The site on this carboxymuconolactone decarboxylase-like domain-containing protein from Halomonadaceae poses a chemical problem: its helices mix oily side chains with charged ones. A partner must cover the former while accommodating the latter. Here that partner is a 64-residue, three-helix minibinder.

Target: MTSERPKRIDATDIYHTTRAVRHCSLDPSIRCLAELRTSQINGGCDNCENLRVSEAEALGIDADKLRELARWADSDRFTARERAALAWCESFTHFRPVDARTRMMAINTFSPRELADLTLAIELTSTMSRVARHMDDDVRVG

Starting binder: MSEEERRKIADKFIEKARRALGPEYAPFIDYLAEFFDIIINSEEDDPDDVVDMVYELREKYRNR

Predicted starting complex, target first:
């Protein structure tokens, strides 16, 4: 039995549109962790998070890393490069100016193009999560 | 994928979202359309300015 969704945009549509509109040169694992953390911070779309967890598993990202991602700052499972990306996620997703330490970590870790790709991935993920969350307030997305 | 092809995908999604959300959400969908412009064009633009472009777009639509 197939389910009908005649006026809905679901998490799959959002995910595939995100991937289609921008070629991202950033390491897929870094991008995936950043997008997943951004989704966790925004909340409200379980299917959005599930799609990113599935991508992380397909990329071979360690399950322990995924389990500790919400507490990445207190975990020893993340490399300096991953920590720089995750700190960037926290600043942009919480609408805060990027503080000096976070900016220094970013510019010492990422090229300008990589940082642009990271910034756009974070913001796109936040914006599309908002679309998913607000489209079916009376009916759950996903 | 060419810029034109990516633009068509974005336009199709925006059209679908605008119909699904209705006119109350039109300013939000307009924001998203402009954000797609930044995403698509920034591969050819100076990447050093991307943070500022995103912040400026957010400010433009904050009080809609």
């Amino acid at each position: 039995m197939t389910s009908e969704r005649p006026k809905r945009i679901d998490a799959t549509d959002i995910y595939h549109t995100t991937r289609a509109v921008r070629h991202c040169s950033l390491d897929p694992s870094i991008r995936c962790l950043a997008e997943l953390r951004t989704s966790q911070i925004n909340g409200g779309c379980d299917n959005c998070e599930n799609l990113r967890v599935s991508e992380a598993e397909a990329l071979g990202i360690d399950a322990d890393k995924l389990r500790e991602l919400a507490r990445w700052a207190d975990s020893d499972r993340f490399t300096a490069r991953e920590r720089a990306a995750l700190a960037w996620c926290e600043s942009f997703t919480h609408f805060r100016p990027v503080d000096a330490r976070t900016r220094m970590m970013a510019i010492n870790t990422f090229s300008p193009r990589e940082l642009a790709d990271l910034t756009l991935a974070i913001e796109l993920t936040s914006t599309m999560s908002r679309v998913a969350r607000h489209m079916d307030d009376d009916v759950r997305v996903g | 994928m060419s810029e034109e092809e990516r633009r068509k995908i974005a336009d199709k999604f925006i059209e679908k979202a605008r119909r699904a959300l209705g006119p109350e959400y039109a300013p939000f969908i307009d924001y998203l359309a402009e954000f797609f412009d930044i995403i698509i064009n920034s591969e050819e633009d100076d990447p050093d300015d991307v943070v500022d472009m995103v912040y400026e777009l957010r400010e433009k639509y904050r009080n809609r």

All structures and outcomes here are computational predictions, not assay results. Each candidate is made from, and compared with, the best design so far, called the parent. Swaps are in the binder, and the residues they contact are the target's.

Problem: In helix 1, Arg6 hydrogen-bonds to Val21's backbone and Phe13 covers Ile9, Asp13, Ile14 and Thr17; in helix 3, Val50 meets Ala116 and Leu120. Suppose we swap arginine 6 to valine, phenylalanine 13 to asparagine and valine 50 to arginine. Would binding weaken?

Solution: Yes, it is predicted to be far poorer, and the parent stays. No reliable docking emerges. Polar groups probably suit these oily contacts badly, though no swap is isolated.

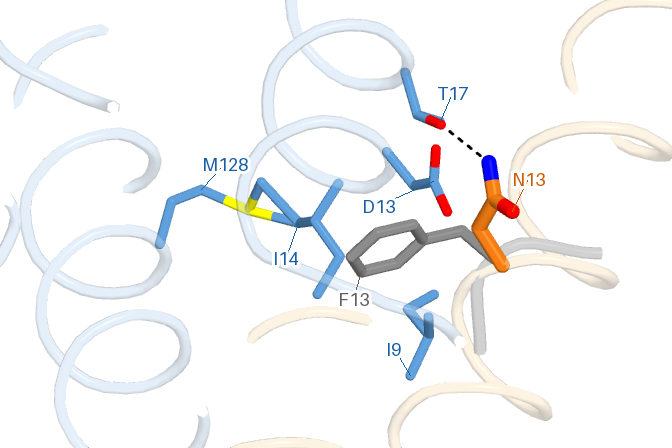
Phenylalanine 13 to asparagine near Ile9, Ile14 and Thr17, with the old side chain gray, the new orange and target residues blue. Dashes in these pictures mark polar contacts in a single prediction; the description keeps to bonds found in a majority of the models.

Problem: Tyr31 in helix 2 hydrogen-bonds to Glu123 and leans on Thr127. How would tyrosine 31 to lysine fare?

Solution: Far better in the prediction, making this the new parent. Lysine sits near the like-charged Arg130, which hardly explains the gain. A shifted fit may: binder Ala20, Leu21 and Ser42 gain contacts with Met135, His134 and Arg113 respectively, while Ile39 leaves Arg22.

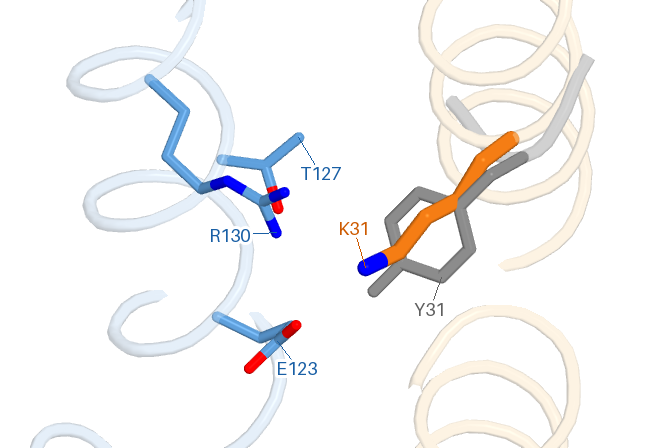
Tyrosine 31 to lysine near Glu123, Thr127 and Arg130.

Problem: Tyr55 in helix 3 rests on Phe92. Does tyrosine 55 to arginine make a stronger binder?

Solution: No, a weaker one is predicted. Arginine only grazes Trp88, Phe92 and Val98, apparently not replacing the ring's packing in this setting.

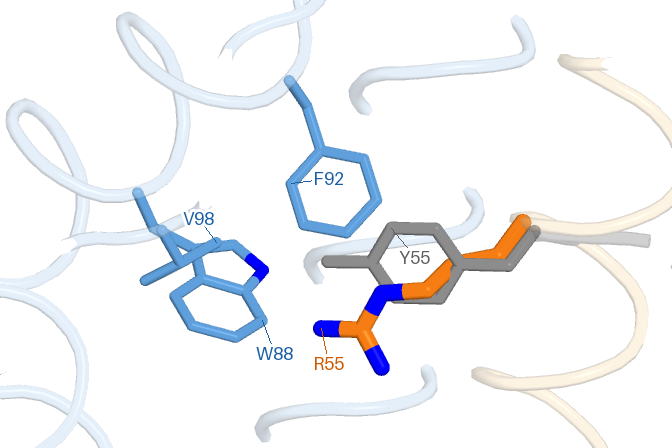
Tyrosine 55 to arginine near Trp88, Phe92 and Val98.

Problem: Glu43, ending helix 2, touches and hydrogen-bonds to His23. Does glutamate 43 to glutamine damage the interface?

Solution: No, predicted binding holds, and the parent stays. The amide keeps both contacts, so the charge seems dispensable.

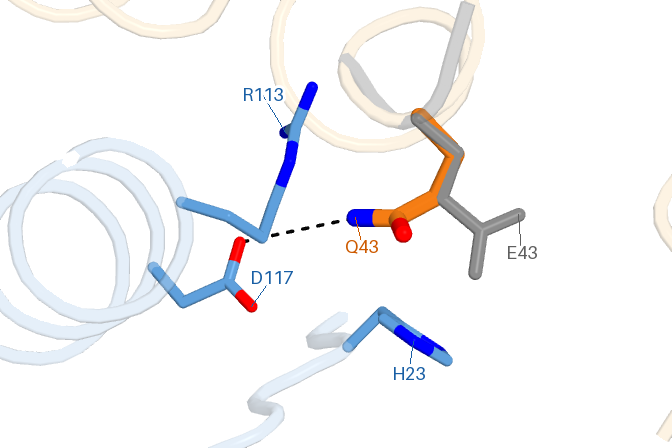
Glutamate 43 to glutamine near His23, Arg113 and Asp117.

Problem: Ile38 in helix 2 brushes Leu120. Does isoleucine 38 to valine enhance affinity?

Solution: No, computed affinity falls. Valine makes no lasting contact, and binder Phe28, Leu32 and Phe35 each lose one, suggesting that the extra carbon helps seat the helix.

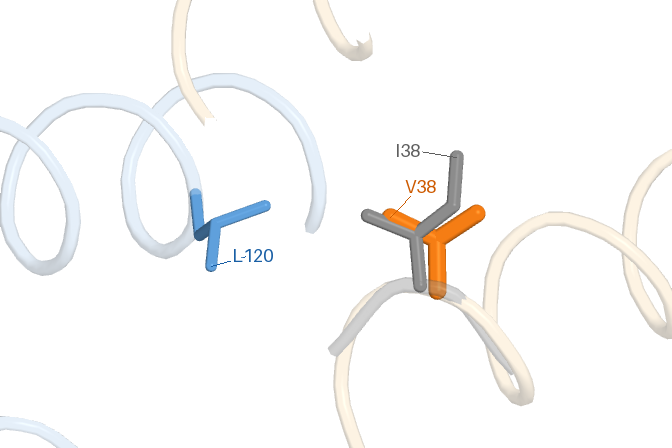
Isoleucine 38 to valine near Leu120.

Problem: Loop residue Asp45 hydrogen-bonds through its backbone to Arg113. What is the verdict on aspartate 45 to glutamate?

Solution: Neutral; predicted binding is flat, so the parent stays. The bond survives, presumably because it does not use the side chain.

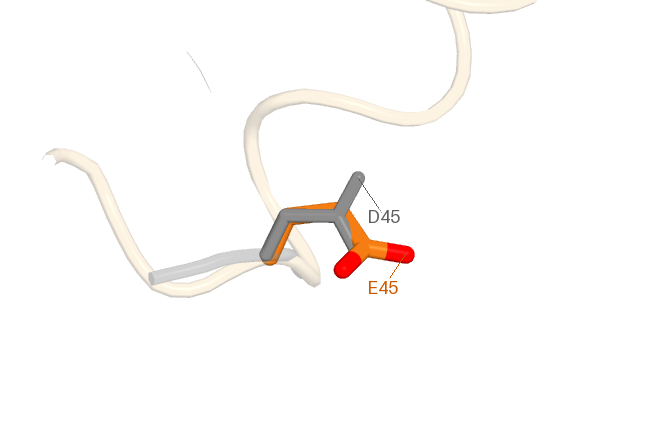
Aspartate 45 to glutamate, with no target residue close enough to draw.

Problem: Leu21 in helix 1 contacts His134 and Met135; Asp46 and Asp48, around the start of helix 3, skim Arg113 and Pro112. Would leucine 21 to threonine, aspartate 46 to serine and aspartate 48 to serine weaken binding?

Solution: Yes, the model expects poorer binding. Thr21 keeps only Met135, Ser46 still skims Arg113, and Ser48 has no stable partner. Lost packing may outweigh a new salt bridge from binder Lys31 to Glu123.

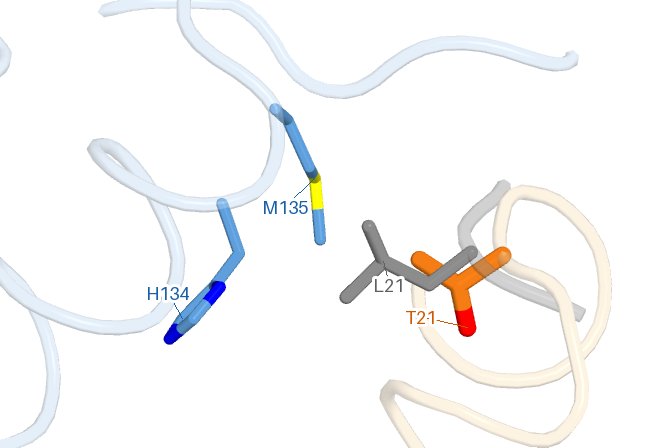
Leucine 21 to threonine near His134 and Met135.

Problem: Tyr25, in the first loop, lies against His134 and Asp138. How would tyrosine 25 to leucine fare?

Solution: Likely on par with the parent, which stays. Leucine keeps only His134, so the Asp138 contact appears to add little.

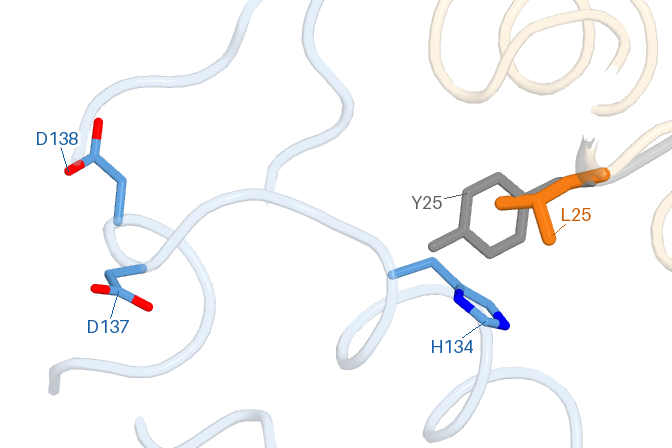
Tyrosine 25 to leucine near His134, Asp137 and Asp138.

Problem: The terminal Arg64 has no lasting target contact. Does arginine 64 to asparagine make a stronger binder?

Solution: Yes, it is predicted stronger and becomes the parent. Asn64's backbone hydrogen-bonds to Arg130, perhaps because shedding a positive charge eases the approach.

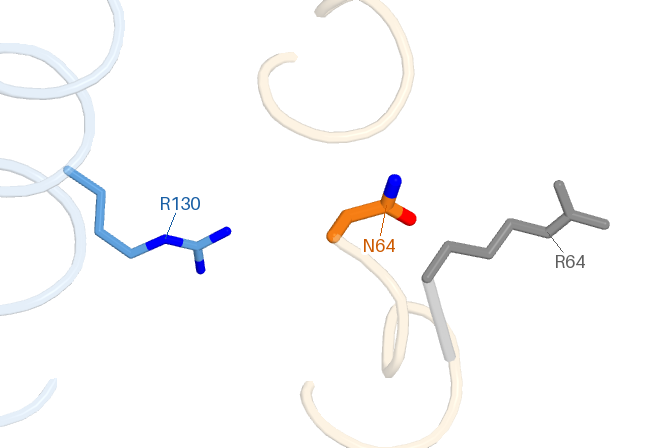
Arginine 64 to asparagine near Arg130, with the old binder laid onto the new pose.

Problem: Phe13 now also reaches Met128 and Val131, Leu21 contacts His134 and Met135, and Ile38 brushes Leu120. Do phenylalanine 13 to alanine, leucine 21 to phenylalanine and isoleucine 38 to valine damage the interface?

Solution: Yes, predicted binding suffers greatly. Ala13 retains only Thr17, Phe21 trades His134 for Ile9, and Val38 skims Leu120. The space vacated at position 13 is a plausible cause, though valine 38 already hurt alone.

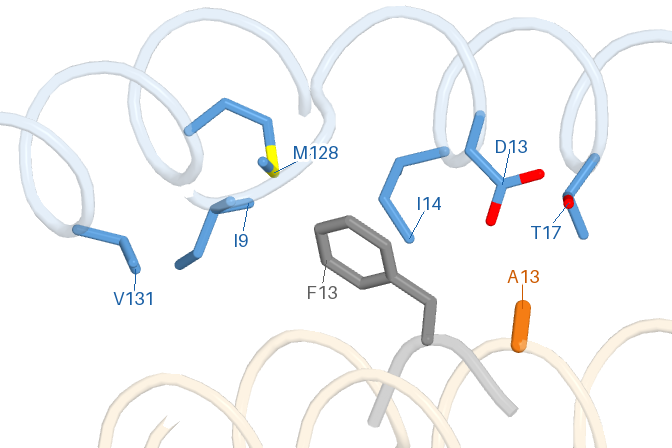
Phenylalanine 13 to alanine near Ile9, Ile14, Thr17, Met128 and Val131.

Problem: Tyr55 still rests on Phe92. Does tyrosine 55 to arginine enhance affinity in this parent?

Solution: No, modelled affinity drops. Arginine again merely grazes Trp88, Phe92 and Val98, apparently gaining nothing to offset the lost ring.

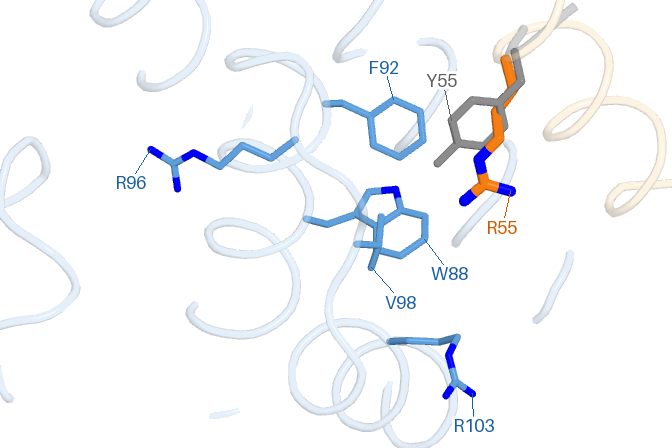
Tyrosine 55 to arginine near Trp88, Phe92, Arg96 and Val98.

Problem: Arg6 bonds to Val21's backbone, Ile39 in helix 2 nestles against Val21 and Leu124, and Asn64 bonds to Arg130. What is the verdict on arginine 6 to glycine, isoleucine 39 to glutamate and asparagine 64 to phenylalanine?

Solution: Strongly unfavourable in the prediction. Both hydrogen bonds vanish, and Glu39 finds no steady partner. A carboxylate probably suits that oily spot poorly, but any of the swaps may contribute.

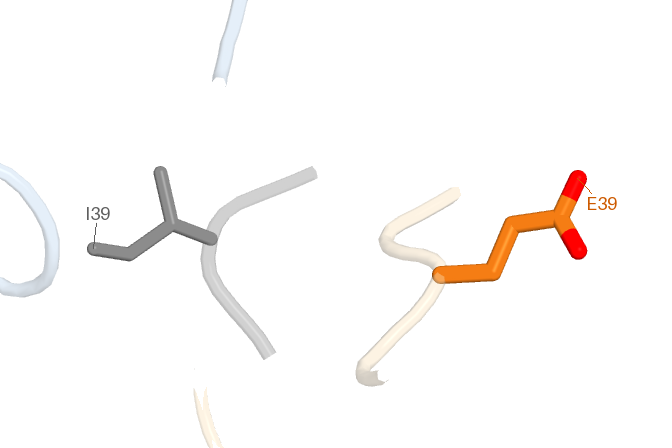
Isoleucine 39 to glutamate, with the old binder laid onto the new pose and no target residue close enough to draw.

Problem: Lys16 in helix 1 touches Ile9 and forms a salt bridge with Asp13. Would lysine 16 to proline weaken binding?

Solution: Yes, predicted binding is far poorer. Proline keeps Ile9 but loses the bridge, and binder Phe13 loses Asp13 and Val131. Lacking a backbone NH, proline probably distorts the helix too.

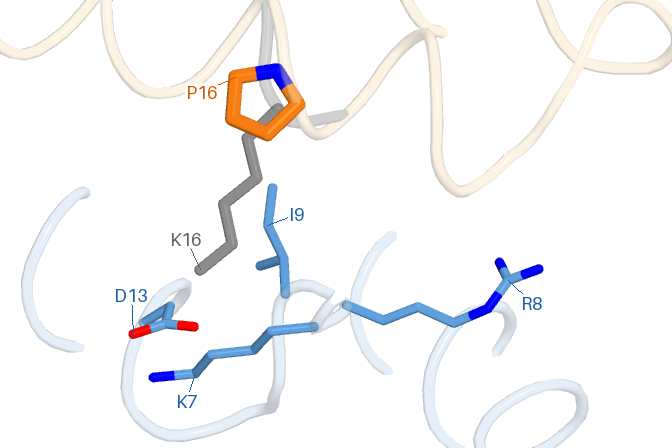
Lysine 16 to proline near Ile9 and Asp13.

Problem: Arg6 holds Val21's backbone, Phe13 covers the patch around Ile14, and Lys16 pairs with Asp13. How would arginine 6 to glutamate, phenylalanine 13 to serine and lysine 16 to methionine fare?

Solution: Far worse, by prediction, with no dependable binding arrangement. Removing a hydrogen-bond donor, a ring and a positive charge together probably unmoors helix 1.

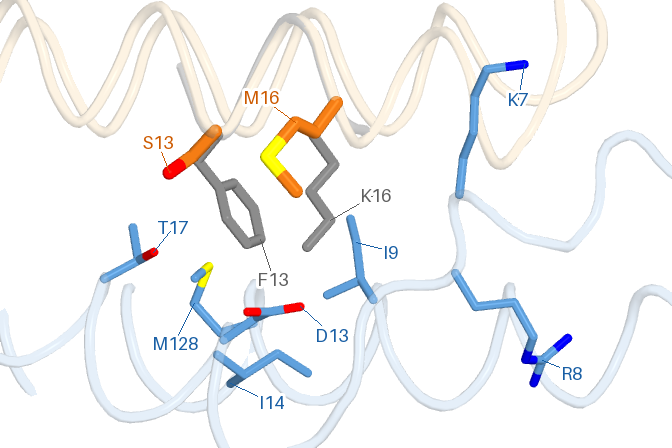
Phenylalanine 13 to serine and lysine 16 to methionine near Ile9, Asp13 and Ile14, with the candidate laid onto the parent's pose.

Problem: Phe35 in helix 2 contacts Leu120, Glu123 and Leu124. Tyr55 and Arg58 in helix 3 touch Phe92, and Arg58 also bonds to its backbone and pairs with Glu123. Do phenylalanine 35 to leucine, tyrosine 55 to arginine and arginine 58 to glutamine make a stronger binder?

Solution: Yes, the candidate is predicted stronger and becomes the parent. Leu35 gives up Leu120, which binder Ile39 picks up. Arg55 now lies on Phe92 and hydrogen-bonds to Ser91 and Arg96's backbone. Gln58 keeps the backbone bond, touches Phe95 and hydrogen-bonds to Glu123, which gains a salt bridge with binder Lys31. Since arginine 55 hurt alone, its value seems to depend on the accompanying swaps.

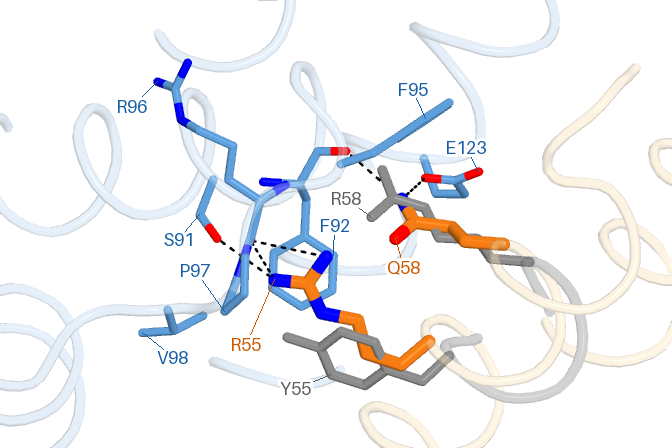
Arginine 58 to glutamine and tyrosine 55 to arginine near Ser91, Phe92, Arg96 and Glu123.

Problem: Ala10 in helix 1 skims Val21, Leu21 contacts His134 and Met135, and Pro47 in helix 3 meets Pro112 and Arg113. Do alanine 10 to histidine, leucine 21 to valine and proline 47 to glutamine damage the interface?

Solution: Yes, computed binding suffers badly. His10 still only skims, binder Val21 misses His134, and Gln47 loses both partners. Reduced packing at two separate spots may be responsible.

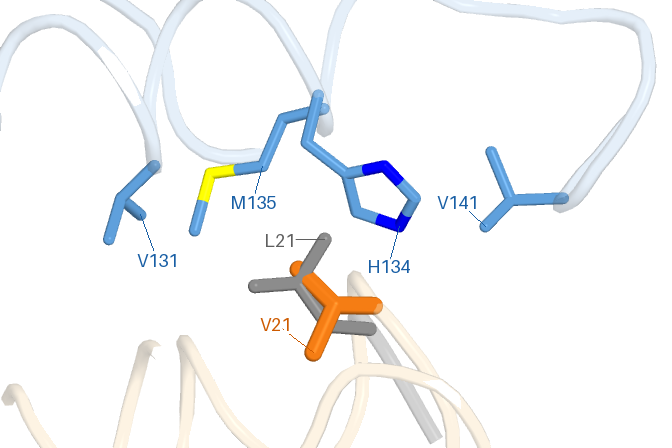
Leucine 21 to valine near Val131, His134 and Met135.

Problem: Phe36 in helix 2 touches Val21, Leu124 and Met128. Does phenylalanine 36 to alanine enhance affinity?

Solution: No, predicted affinity is comparable, and the parent stays. Alanine loses all those contacts, so they leave the result unexplained.

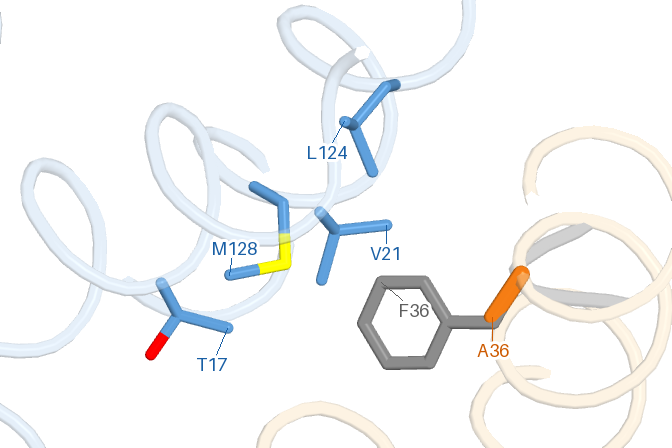
Phenylalanine 36 to alanine near Val21, Leu124 and Met128.

Problem: Ile39 sits among Val21, Leu120 and Leu124. What is the verdict on isoleucine 39 to tyrosine?

Solution: Unfavourable; predicted binding falls sharply. Tyrosine keeps those partners and adds Arg22 and His23, but its bulk and hydroxyl may fit this oily space poorly.

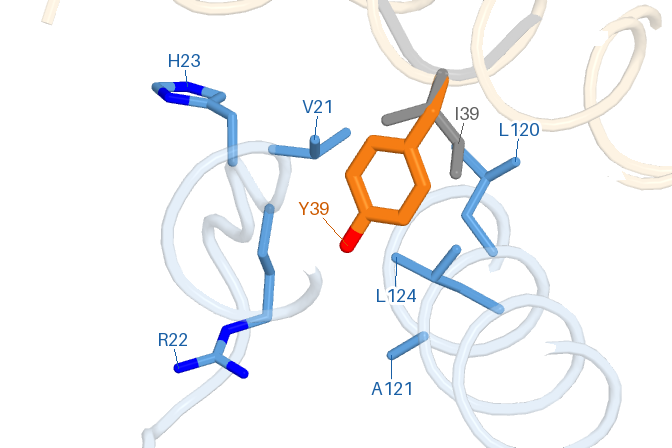
Isoleucine 39 to tyrosine near Val21, Arg22, His23, Leu120 and Leu124.

The best design, predicted to bind far better than the start, carries tyrosine 31 to lysine, phenylalanine 35 to leucine, tyrosine 55 to arginine, arginine 58 to glutamine and arginine 64 to asparagine.

Final binder: MSEEERRKIADKFIEKARRALGPEYAPFIDKLAELFDIIINSEEDDPDDVVDMVRELQEKYRNN

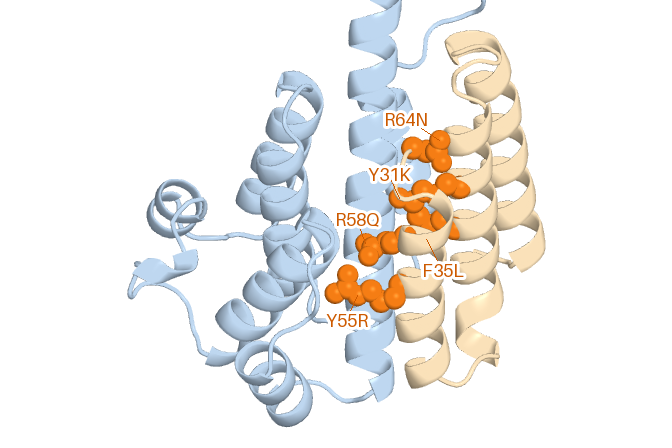
The final complex, with the target pale blue, the binder pale orange and side chains that differ from the start as orange spheres.

The predictions favor hydrophobic anchors of the right size: binder Ile39 against Val21, Leu120 and Leu124, supported by Ile38. Binder Phe13 over the Ile14 patch and Leu21 against His134 and Met135 also look important, though they were changed only alongside other swaps.

Among the binder's polar residues, the predictions favor Lys16 facing Asp13, Lys31 near Glu123 and a neutral Asn64 near Arg130. Arg55 and Gln58, hydrogen-bonding around Phe92, are favored as a package with Leu35. Binder positions 25, 36, 43 and 45 tolerate the swaps tried. The modelled outcomes argue against proline at 16, tyrosine or a negative charge at 39, shrinking the anchors, and introducing arginine at 55 alone.